The target is a flavodoxin-like domain-containing protein from Spirochaetota, and the sequence used here may be just one of its domains. The site combines a helix bearing acidic side chains, a neighbouring strand, and loops rich in valine, isoleucine and glycine.

Target sequence: MRIGISALGHTKLSHLAETVRKSFAELGNDAVVVMDSPYSLGAYDFLIFMTEPKGLFGGLLTSVPQQLAKQEGLIGKRCLAMVRKSGLRSGHTLRKFMEALEHEGLVVVQAELFPDVKAAVRIALTAPLRRG

The starting design is a 76-residue minibinder: DSEFKSKFKGGNYPREIKAALGLFGRDPKLEKEVIKKVKGKDDKEILEIIKEYVKKLPPSIAKPFLRFIDELLAAQ

Co-folded model of the target and the binder:
């Protein structure tokens, strides 16, 4: 199983994405942090997306749907959606994030807010990577 | 979770069906029509209805969508 990890939008989550990758690697999982690279998110078996609220009122960064629209092979891919818990309405951000992912045909198997790095790692490592 | 299941346009749908319905999201008028047609239906009926709407799309758009729907129907 090949896991793709992507911090979407103009966020400060690259260190978190790498921490999640390292944690998967320590368990023997093949995980890659996907940057603004030439390869497609559709090449992975499971996708982990993370972002953060645009501001205090839970908007979604407009770069998130823009980045998703550049990708191919997303229809039917299973993914985890994670949003950093910040501001007053991060739950609204999570709902918007799920909608943006679903507009690409992604199957959001789990959607969570994370308050810190430890929670994000735990959520990622416990995600239902395989069909139940 | 229950929030995850209950969030899509006033209906409770399995996550795969939400992804299939979400693909109409860029055409809000069509999405509304599809959601009305699938309301109260079981999973197989929903997938068959979605499939009929997808067949009306240009082949380059419809082809990967139909493949996804057929995979879901085969898993029933």
């Amino acid at each position: 199983m090949r896991i793709g990890i992507s911090a979407l939008g103009h966020t400060k989550l690259s260190h978190l994405a790498e921490t999640v990758r390292k944690s998967f690697a320590e368990l023997g999982n093949d995980a890659v942090v996907v940057m603004d690279s030439p390869y497609s998110l559709g090449a992975y078996d499971f996708l982990i997306f993370m972002t953060e609220p645009k501001g205090l009122f839970g908007g979604l960064l407009t770069s998130v749907p823009q980045q998703l629209a550049k990708q191919e092979g997303l229809i039917g891919k299973r993914c985890l959606a994670m949003v950093r818990k910040s501001g007053l309405r991060s739950g609204h951000t999570l709902r918007k994030f799920m909608e943006a992912l679903e507009h690409e045909g992604l199957v959001v198997v789990q959607a969570e807010l994370f308050p810190d790095v430890k929670a994000a790692v735990r959520i990622a490592l416990t995600a239902p990577l395989r069909r139940g | 979770d229950s929030e995850f299941k209950s969030k899509f346009k006033g209906g409770n749908y399995p996550r795969e069906i939400k992804a299939a319905l979400g693909l109409f999201g860029r055409d809000p008028k069509l999405e509304k029509e599809v959601i009305k047609k699938v309301k109260g239906k079981d999973d197989k009926e929903i997938l068959e209805i979605i499939k009929e709407y997808v067949k009306k799309l240009p082949p380059s758009i419809a082809k990967p969508f139909l493949r996804f729907i057929d995979e879901l129907l085969a898993a029933q």

Every structure described here, like every gain, loss or tie, is a computational estimate rather than a measurement. Each variant is built on the best design so far, called the incumbent, and its edits carry forward only if it replaces that design.

## Variant 1: R26N

The binder's R26 sits in a loop and forms a salt bridge with the target's E104. R26N is predicted to weaken binding. The variant cannot be placed reliably on the target, but a short, neutral asparagine probably lacks both the reach and the charge to hold that glutamate.

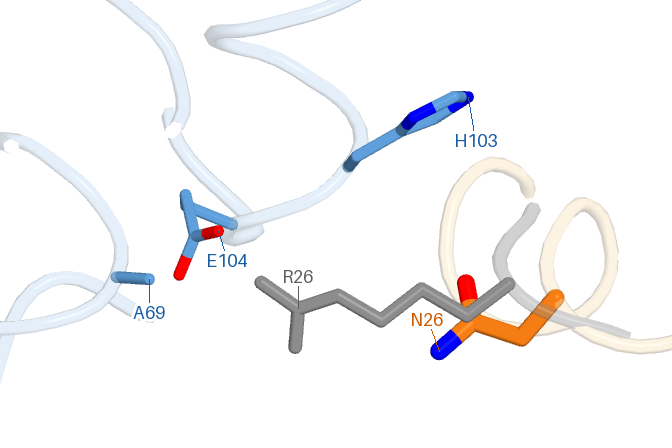
R26N is overlaid on the incumbent's pose, with the old side chain gray, the new one orange, and target residues A69, H103 and E104 blue. These views use one predicted model apiece and draw its polar contacts as dashes; the text goes by what most predictions agree on, which may be fewer bonds.

## Variant 2: G22H

G22, in the binder's first helix, grazes the target's E102 and H103. Swap in G22H and the design ends up a weaker predicted binder, with no dependable bound structure. Glycine may let the helix approach more closely than a histidine ring allows.

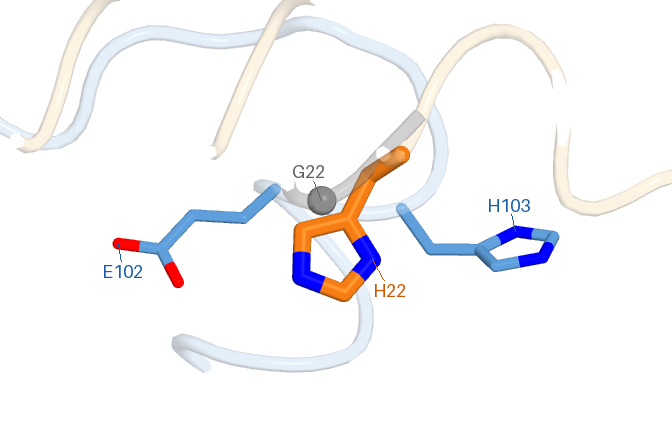
G22H is shown beside target residues E102 and H103.

## Variant 3: F4L and A19D

F4L changes a binder loop residue with no lasting target contact, while A19D replaces a first-helix alanine resting on the target's G105 and V107. Relative to the incumbent, predicted binding deteriorates, and the binder's placement becomes uncertain. Burying a carboxylate against valine is a plausible cause, though the two edits are not separated.

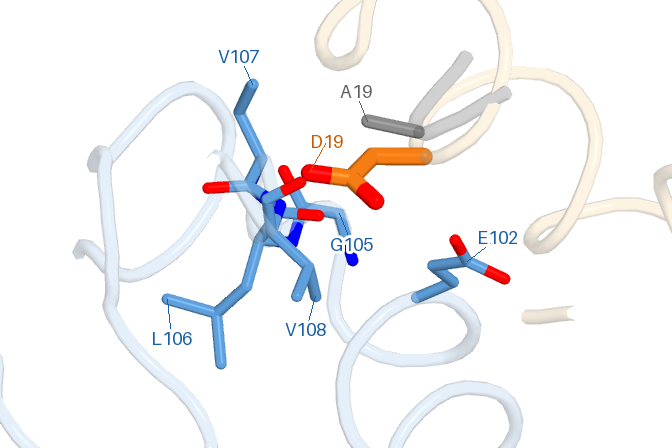
A19D is overlaid on the incumbent's pose near target residues G105, L106 and V107.

## Variant 4: K7E and R26N

K7E reverses the charge of a binder loop residue that brushes the target's R95, and R26N again removes the partner of target E104. The pair is expected to make the binder inferior to the incumbent. No clear binding mode emerges. Because R26N loses ground alone, this says little about K7E.

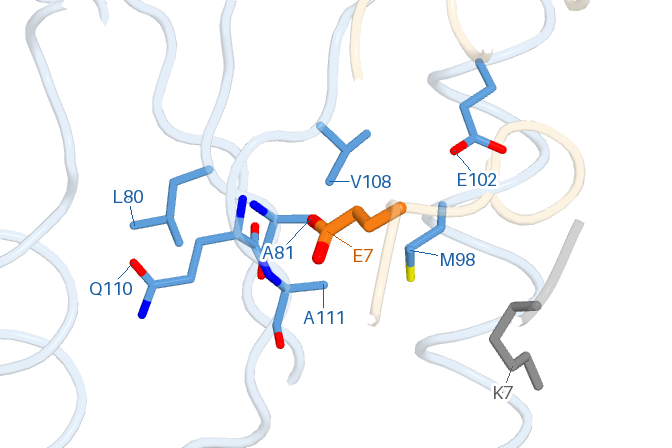
K7E is overlaid on the incumbent's pose, with target residues including M98, E102 and Q110.

## Variant 5: R15F and F68D

The binder's R15, in the first helix, lies against the target's V107 and V109. Its F68, in the fourth helix, covers target I75, G76 and V107. The R15F and F68D variant is predicted to perform worse than the incumbent, and its interface is unresolved. Aspartate seems a poor cover for a nonpolar patch, although R15F may share the blame.

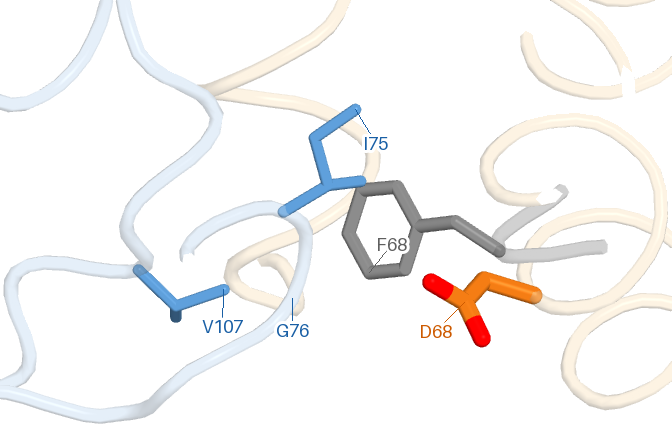
F68D is overlaid on the incumbent's pose by target residues I75, G76 and V107.

## Variant 6: R15K

R15K keeps the positive charge of the binder residue lying on the target's V107 and V109. The edit weakens computed binding and leaves no trustworthy pose. Charge alone is apparently not what this position supplies, and lysine may fit the valines less well than arginine, with its broad, flat tip.

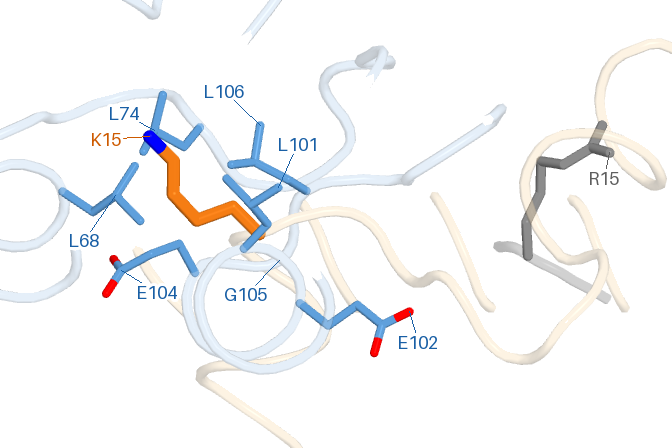
R15K is overlaid on the incumbent's pose, with target residues including E102, G105 and L106.

## Variant 7: F4L and G22P

The binder's F4 has no steady partner, and its G22 skims the target's E102 and H103. Swap in F4L and G22P and the modelled binder ends up weaker, without a settled position on the target. Proline this late in a helix removes a backbone hydrogen bond and adds bulk, either of which could hurt. An effect of F4L cannot be excluded.

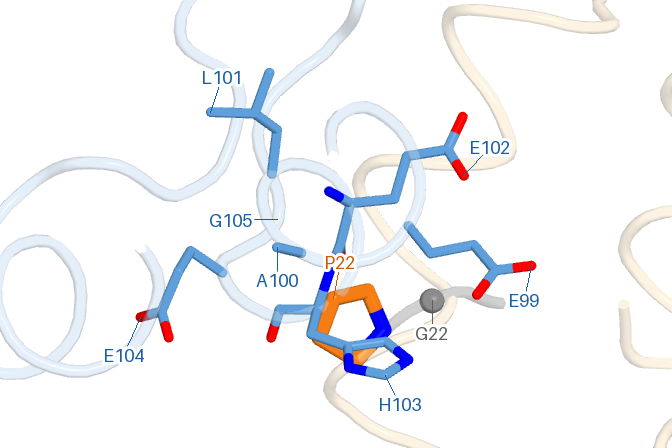
G22P is overlaid on the incumbent's pose beside target residues E99 through G105.

## Variant 8: D1M and K18R

D1M alters the binder's first residue, which has no regular target contact, and K18R alters a first-helix lysine leaning on the target's E102. Relative to the incumbent, predicted binding improves, so both edits carry forward.

R18 keeps the packing and adds a salt bridge to E102, while M1 only grazes target V109. Arginine's guanidinium group pairs well with a carboxylate, making the bridge a reasonable explanation, though neither edit is tested alone.

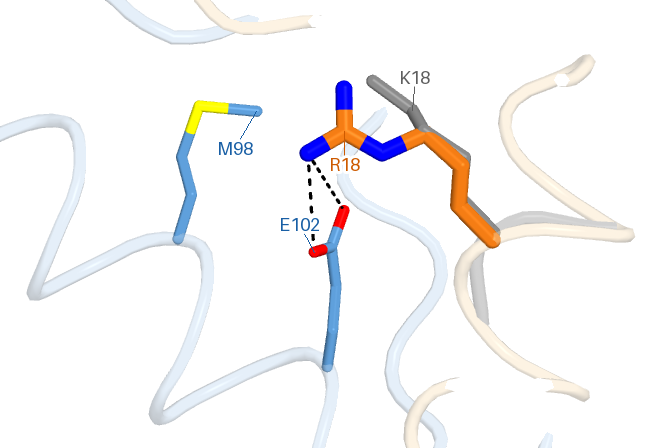
K18R is shown with target residues M98 and E102.

## Variant 9: R18M

R18M puts methionine in place of the binder arginine that rests on the target's E102 and pairs with its charge. The edit is expected to make the binder inferior to the incumbent. No reliable complex is obtained. Methionine is long but cannot form a salt bridge, suggesting that the polar end of R18 contributes.

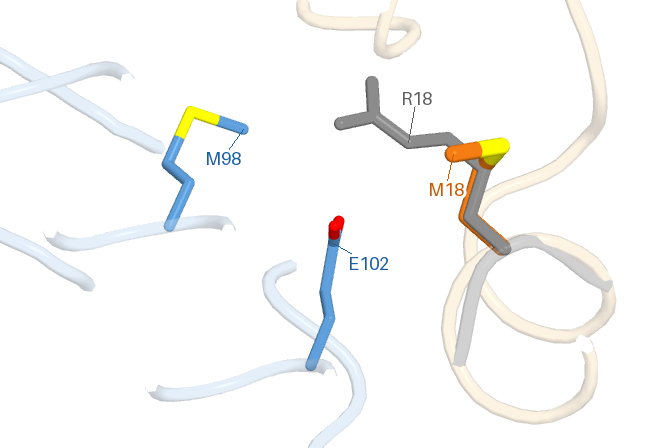
R18M is shown with target residues M98 and E102.

## Variant 10: R15P

In the incumbent, R15 touches the target's V109 and hydrogen-bonds to its backbone. The R15P variant is predicted to perform far better and becomes the new incumbent.

P15 gives up the hydrogen bond but still sits against V109. Proline is often comfortable at the start of a helix, where its ring restricts the backbone without interrupting helical hydrogen bonds. It may steady the first helix while offering the valine a compact, nonpolar surface.

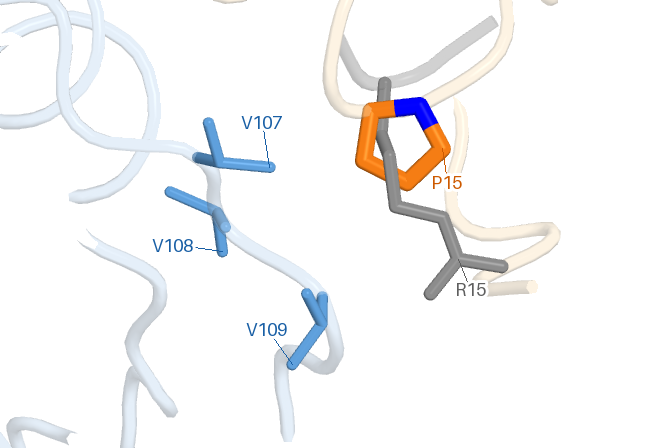
R15P is shown against target residues V107, V108 and V109.

## Variant 11: F4I and R18Y

The binder's F4 now rests on the target's M98, and its R18 still bridges to target E102. Together, F4I and R18Y leave predicted binding about unchanged, and the incumbent stays.

I4 nestles against target L94, R95 and M98, whereas Y18 hardly reaches E102. Broader packing in the loop may offset the lost salt bridge, so a tie need not mean that each edit is neutral.

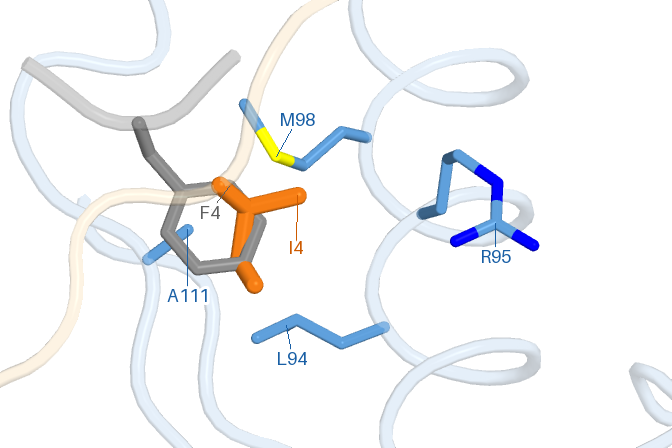
F4I is shown among target residues L94, R95, M98 and A111.

## Variant 12: S6V

S6 is a binder loop residue with no persistent target contact. Swap in S6V and the design ends up a far weaker predicted binder.

V6 finds no partner either, but the binder shifts. Its I61 and F65 settle on target I75, and its E71 bridges to target R131. Meanwhile, its A19, L23 and P64 lose their packing on target G105, E104 and I75, respectively. A branched valine may reshape the loop, though the contacts do not show how.

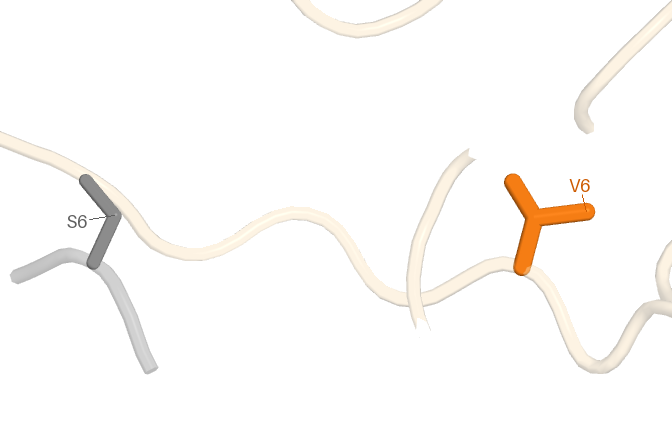
S6V is shown with the old binder laid onto the new pose and no target residue near enough to draw.

## Variant 13: A19S and G22A

A19S and G22A each enlarge a first-helix residue, one seated on the target's G105 and V107, the other skimming its E102 and H103. Relative to the incumbent, computed binding deteriorates sharply.

S19 keeps V107 and hydrogen-bonds to the backbone of target G105 and L106, while A22 presses on E102. However, the binder's L23 loses its hold on target I75, E104 and G105. The added atoms may prop the helix away, costing more than the new bonds return.

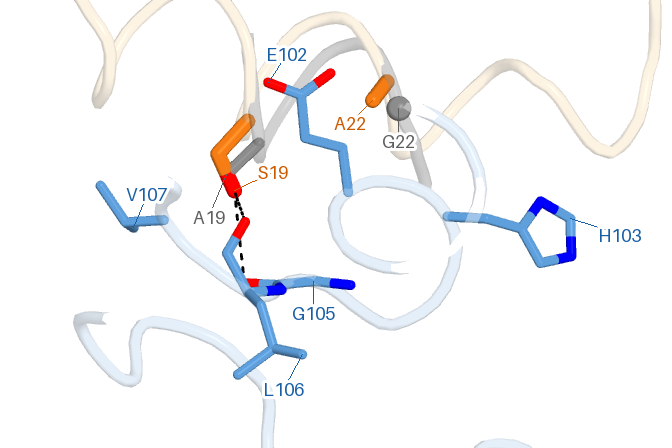
A19S and G22A are shown with target residues E102, H103, G105, L106 and V107.

## Variant 14: K9E and A19E

K9E changes a binder loop residue without a steady partner, and A19E changes the alanine facing the target's G105 and V107. The pair greatly weakens predicted binding, and no convincing pose remains. Glutamate probably brings too much bulk and charge to position 19, although K9E could also contribute.

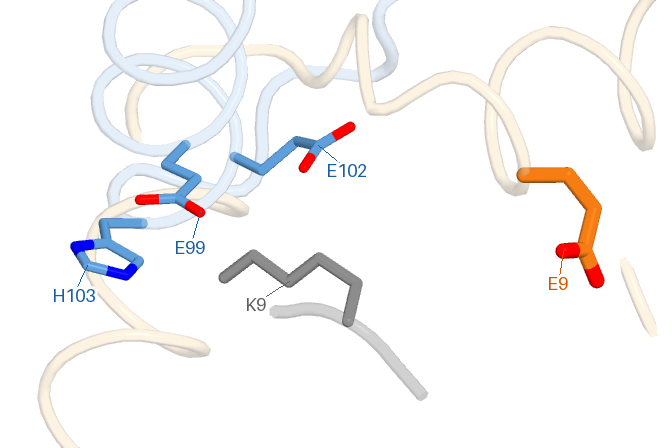
K9E is overlaid on the incumbent's pose near target residues E99, E102 and H103.

## Variant 15: K63E and F65R

In the binder's fourth helix, K63 makes no sustained contact and F65 lightly touches the target's I75. K63E and F65R are expected to make the binder superior to the incumbent, and both carry forward.

E63 stays off the target, while R65 lies against I75, perhaps using its hydrocarbon stem. Elsewhere, binder A19 loses its packing on target G105, and binder L23 on target I75 and E104. This exchange does not clearly explain the gain, and neither edit can take sole credit.

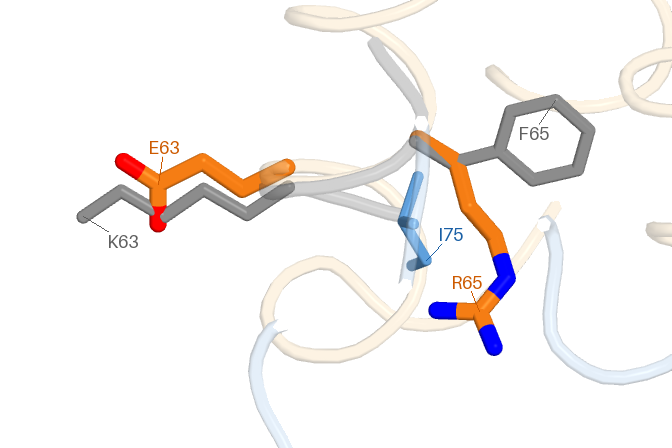
F65R and K63E are shown with target residue I75.

## Variant 16: P15W

The binder's P15 sits against the target's V109. The P15W variant is predicted to perform far worse than the incumbent. W15 still contacts V109, but binder R18 loses a hydrogen bond to the backbone of target V108. The large indole may displace the helix, and any stiffening from proline is gone.

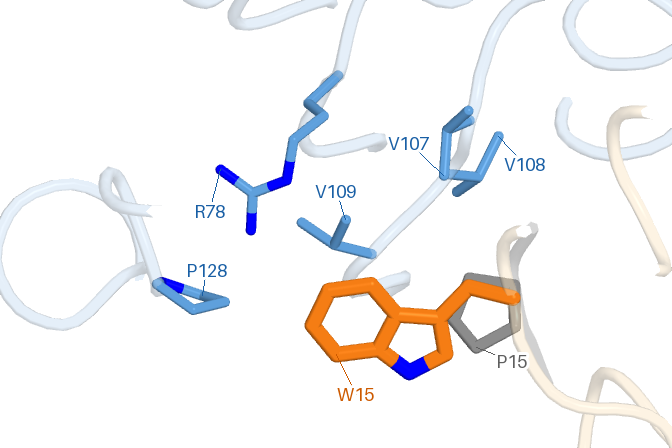
P15W is shown with target residues including V107, V108 and V109.

## Variant 17: A19I and R65Y

The binder's A19 rests on target V107, and its R65 on target I75. Swap in A19I and R65Y and the modelled binder ends up much weaker, with no well-defined interface. Isoleucine is nonpolar, so size alone may be a problem at position 19, though the effect of R65Y is unknown.

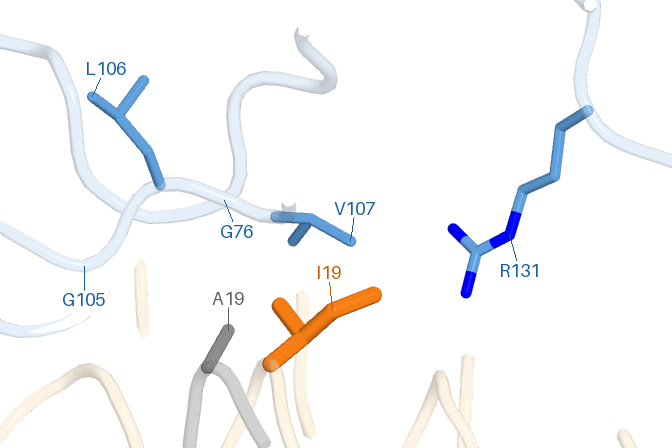
A19I is shown with target residues including G105, L106 and V107.

## Variant 18: L23Y

L23, late in the binder's first helix, now only brushes the target's E102 and G105. With L23Y, predicted binding deteriorates relative to the incumbent. Y23 lies on G105, but the binder moves and its R18 loses the hydrogen bond to target V108. Making room for the ring probably disturbs the fit farther along the helix.

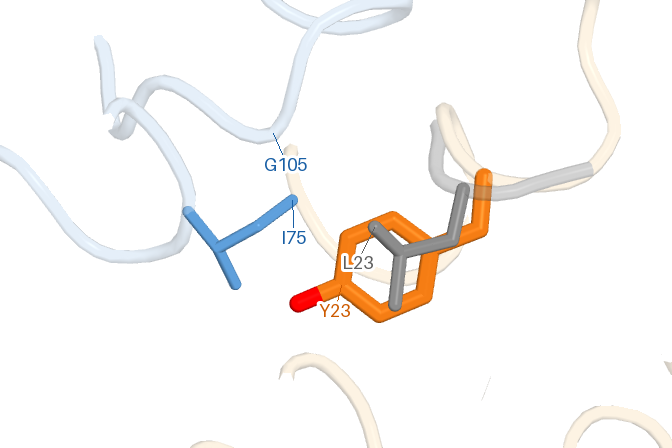
L23Y is shown beside target residues I75 and G105.

## Variant 19: F4N and K5S

F4N and K5S alter neighbouring binder loop residues, the first now resting on the target's L94 and the second lacking a stable contact. They are expected to leave the binder on par with the incumbent, which is retained. N4 has no steady partner and S5 just grazes target R95, suggesting that the F4 contact is dispensable.

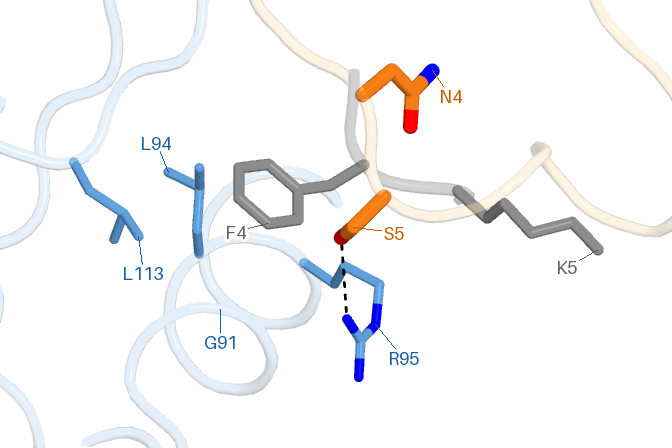
F4N and K5S are shown with target residues G91, L94, R95 and L113.

## The best design

The best design overall is variant 15, which carries D1M, R15P, K18R, K63E and F65R. It is predicted to bind far better than the starting design, and its interface is modelled with confidence.

Final sequence: MSEFKSKFKGGNYPPEIRAALGLFGRDPKLEKEVIKKVKGKDDKEILEIIKEYVKKLPPSIAEPRLRFIDELLAAQ

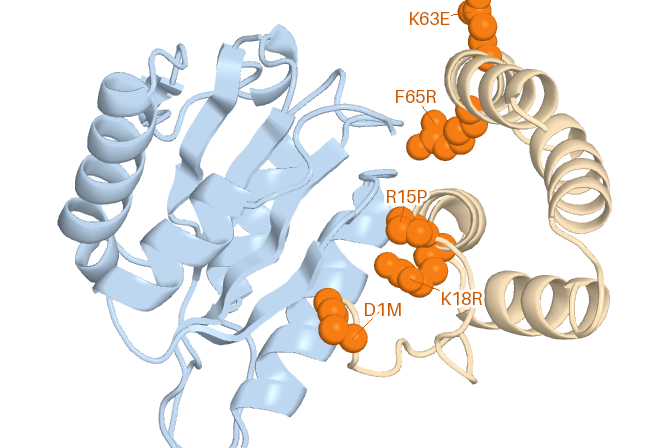
The whole final complex is shown with the target pale blue, the binder pale orange, and side chains that differ from the start as orange spheres.

## What this target wants

The predictions favor a first helix lying close against the target's E102 to V109 stretch. Binder position 15 does best with a compact proline on target V109, while binder E16 and A19 rest on target V107. Arginines suit the acidic residues: binder R18 pairs with target E102 and reaches the V108 backbone, and binder R26 pairs with target E104. From the fourth helix, P64, R65 and the aromatic F68 cover target I75 with what is probably nonpolar packing.

The predictions also favor keeping alanine at binder position 19 and glycine at 22. Every variant that enlarges either fares worse, although most carry a second edit. They argue against tryptophan or lysine at 15, tyrosine at 23, uncompensated loss of either salt bridge, and probably acidic residues at 19 or 68. Position 4 appears tolerant, but position 6 prefers serine to valine despite lying off the interface. Overall, a new contact seems to help little when it unseats the first helix.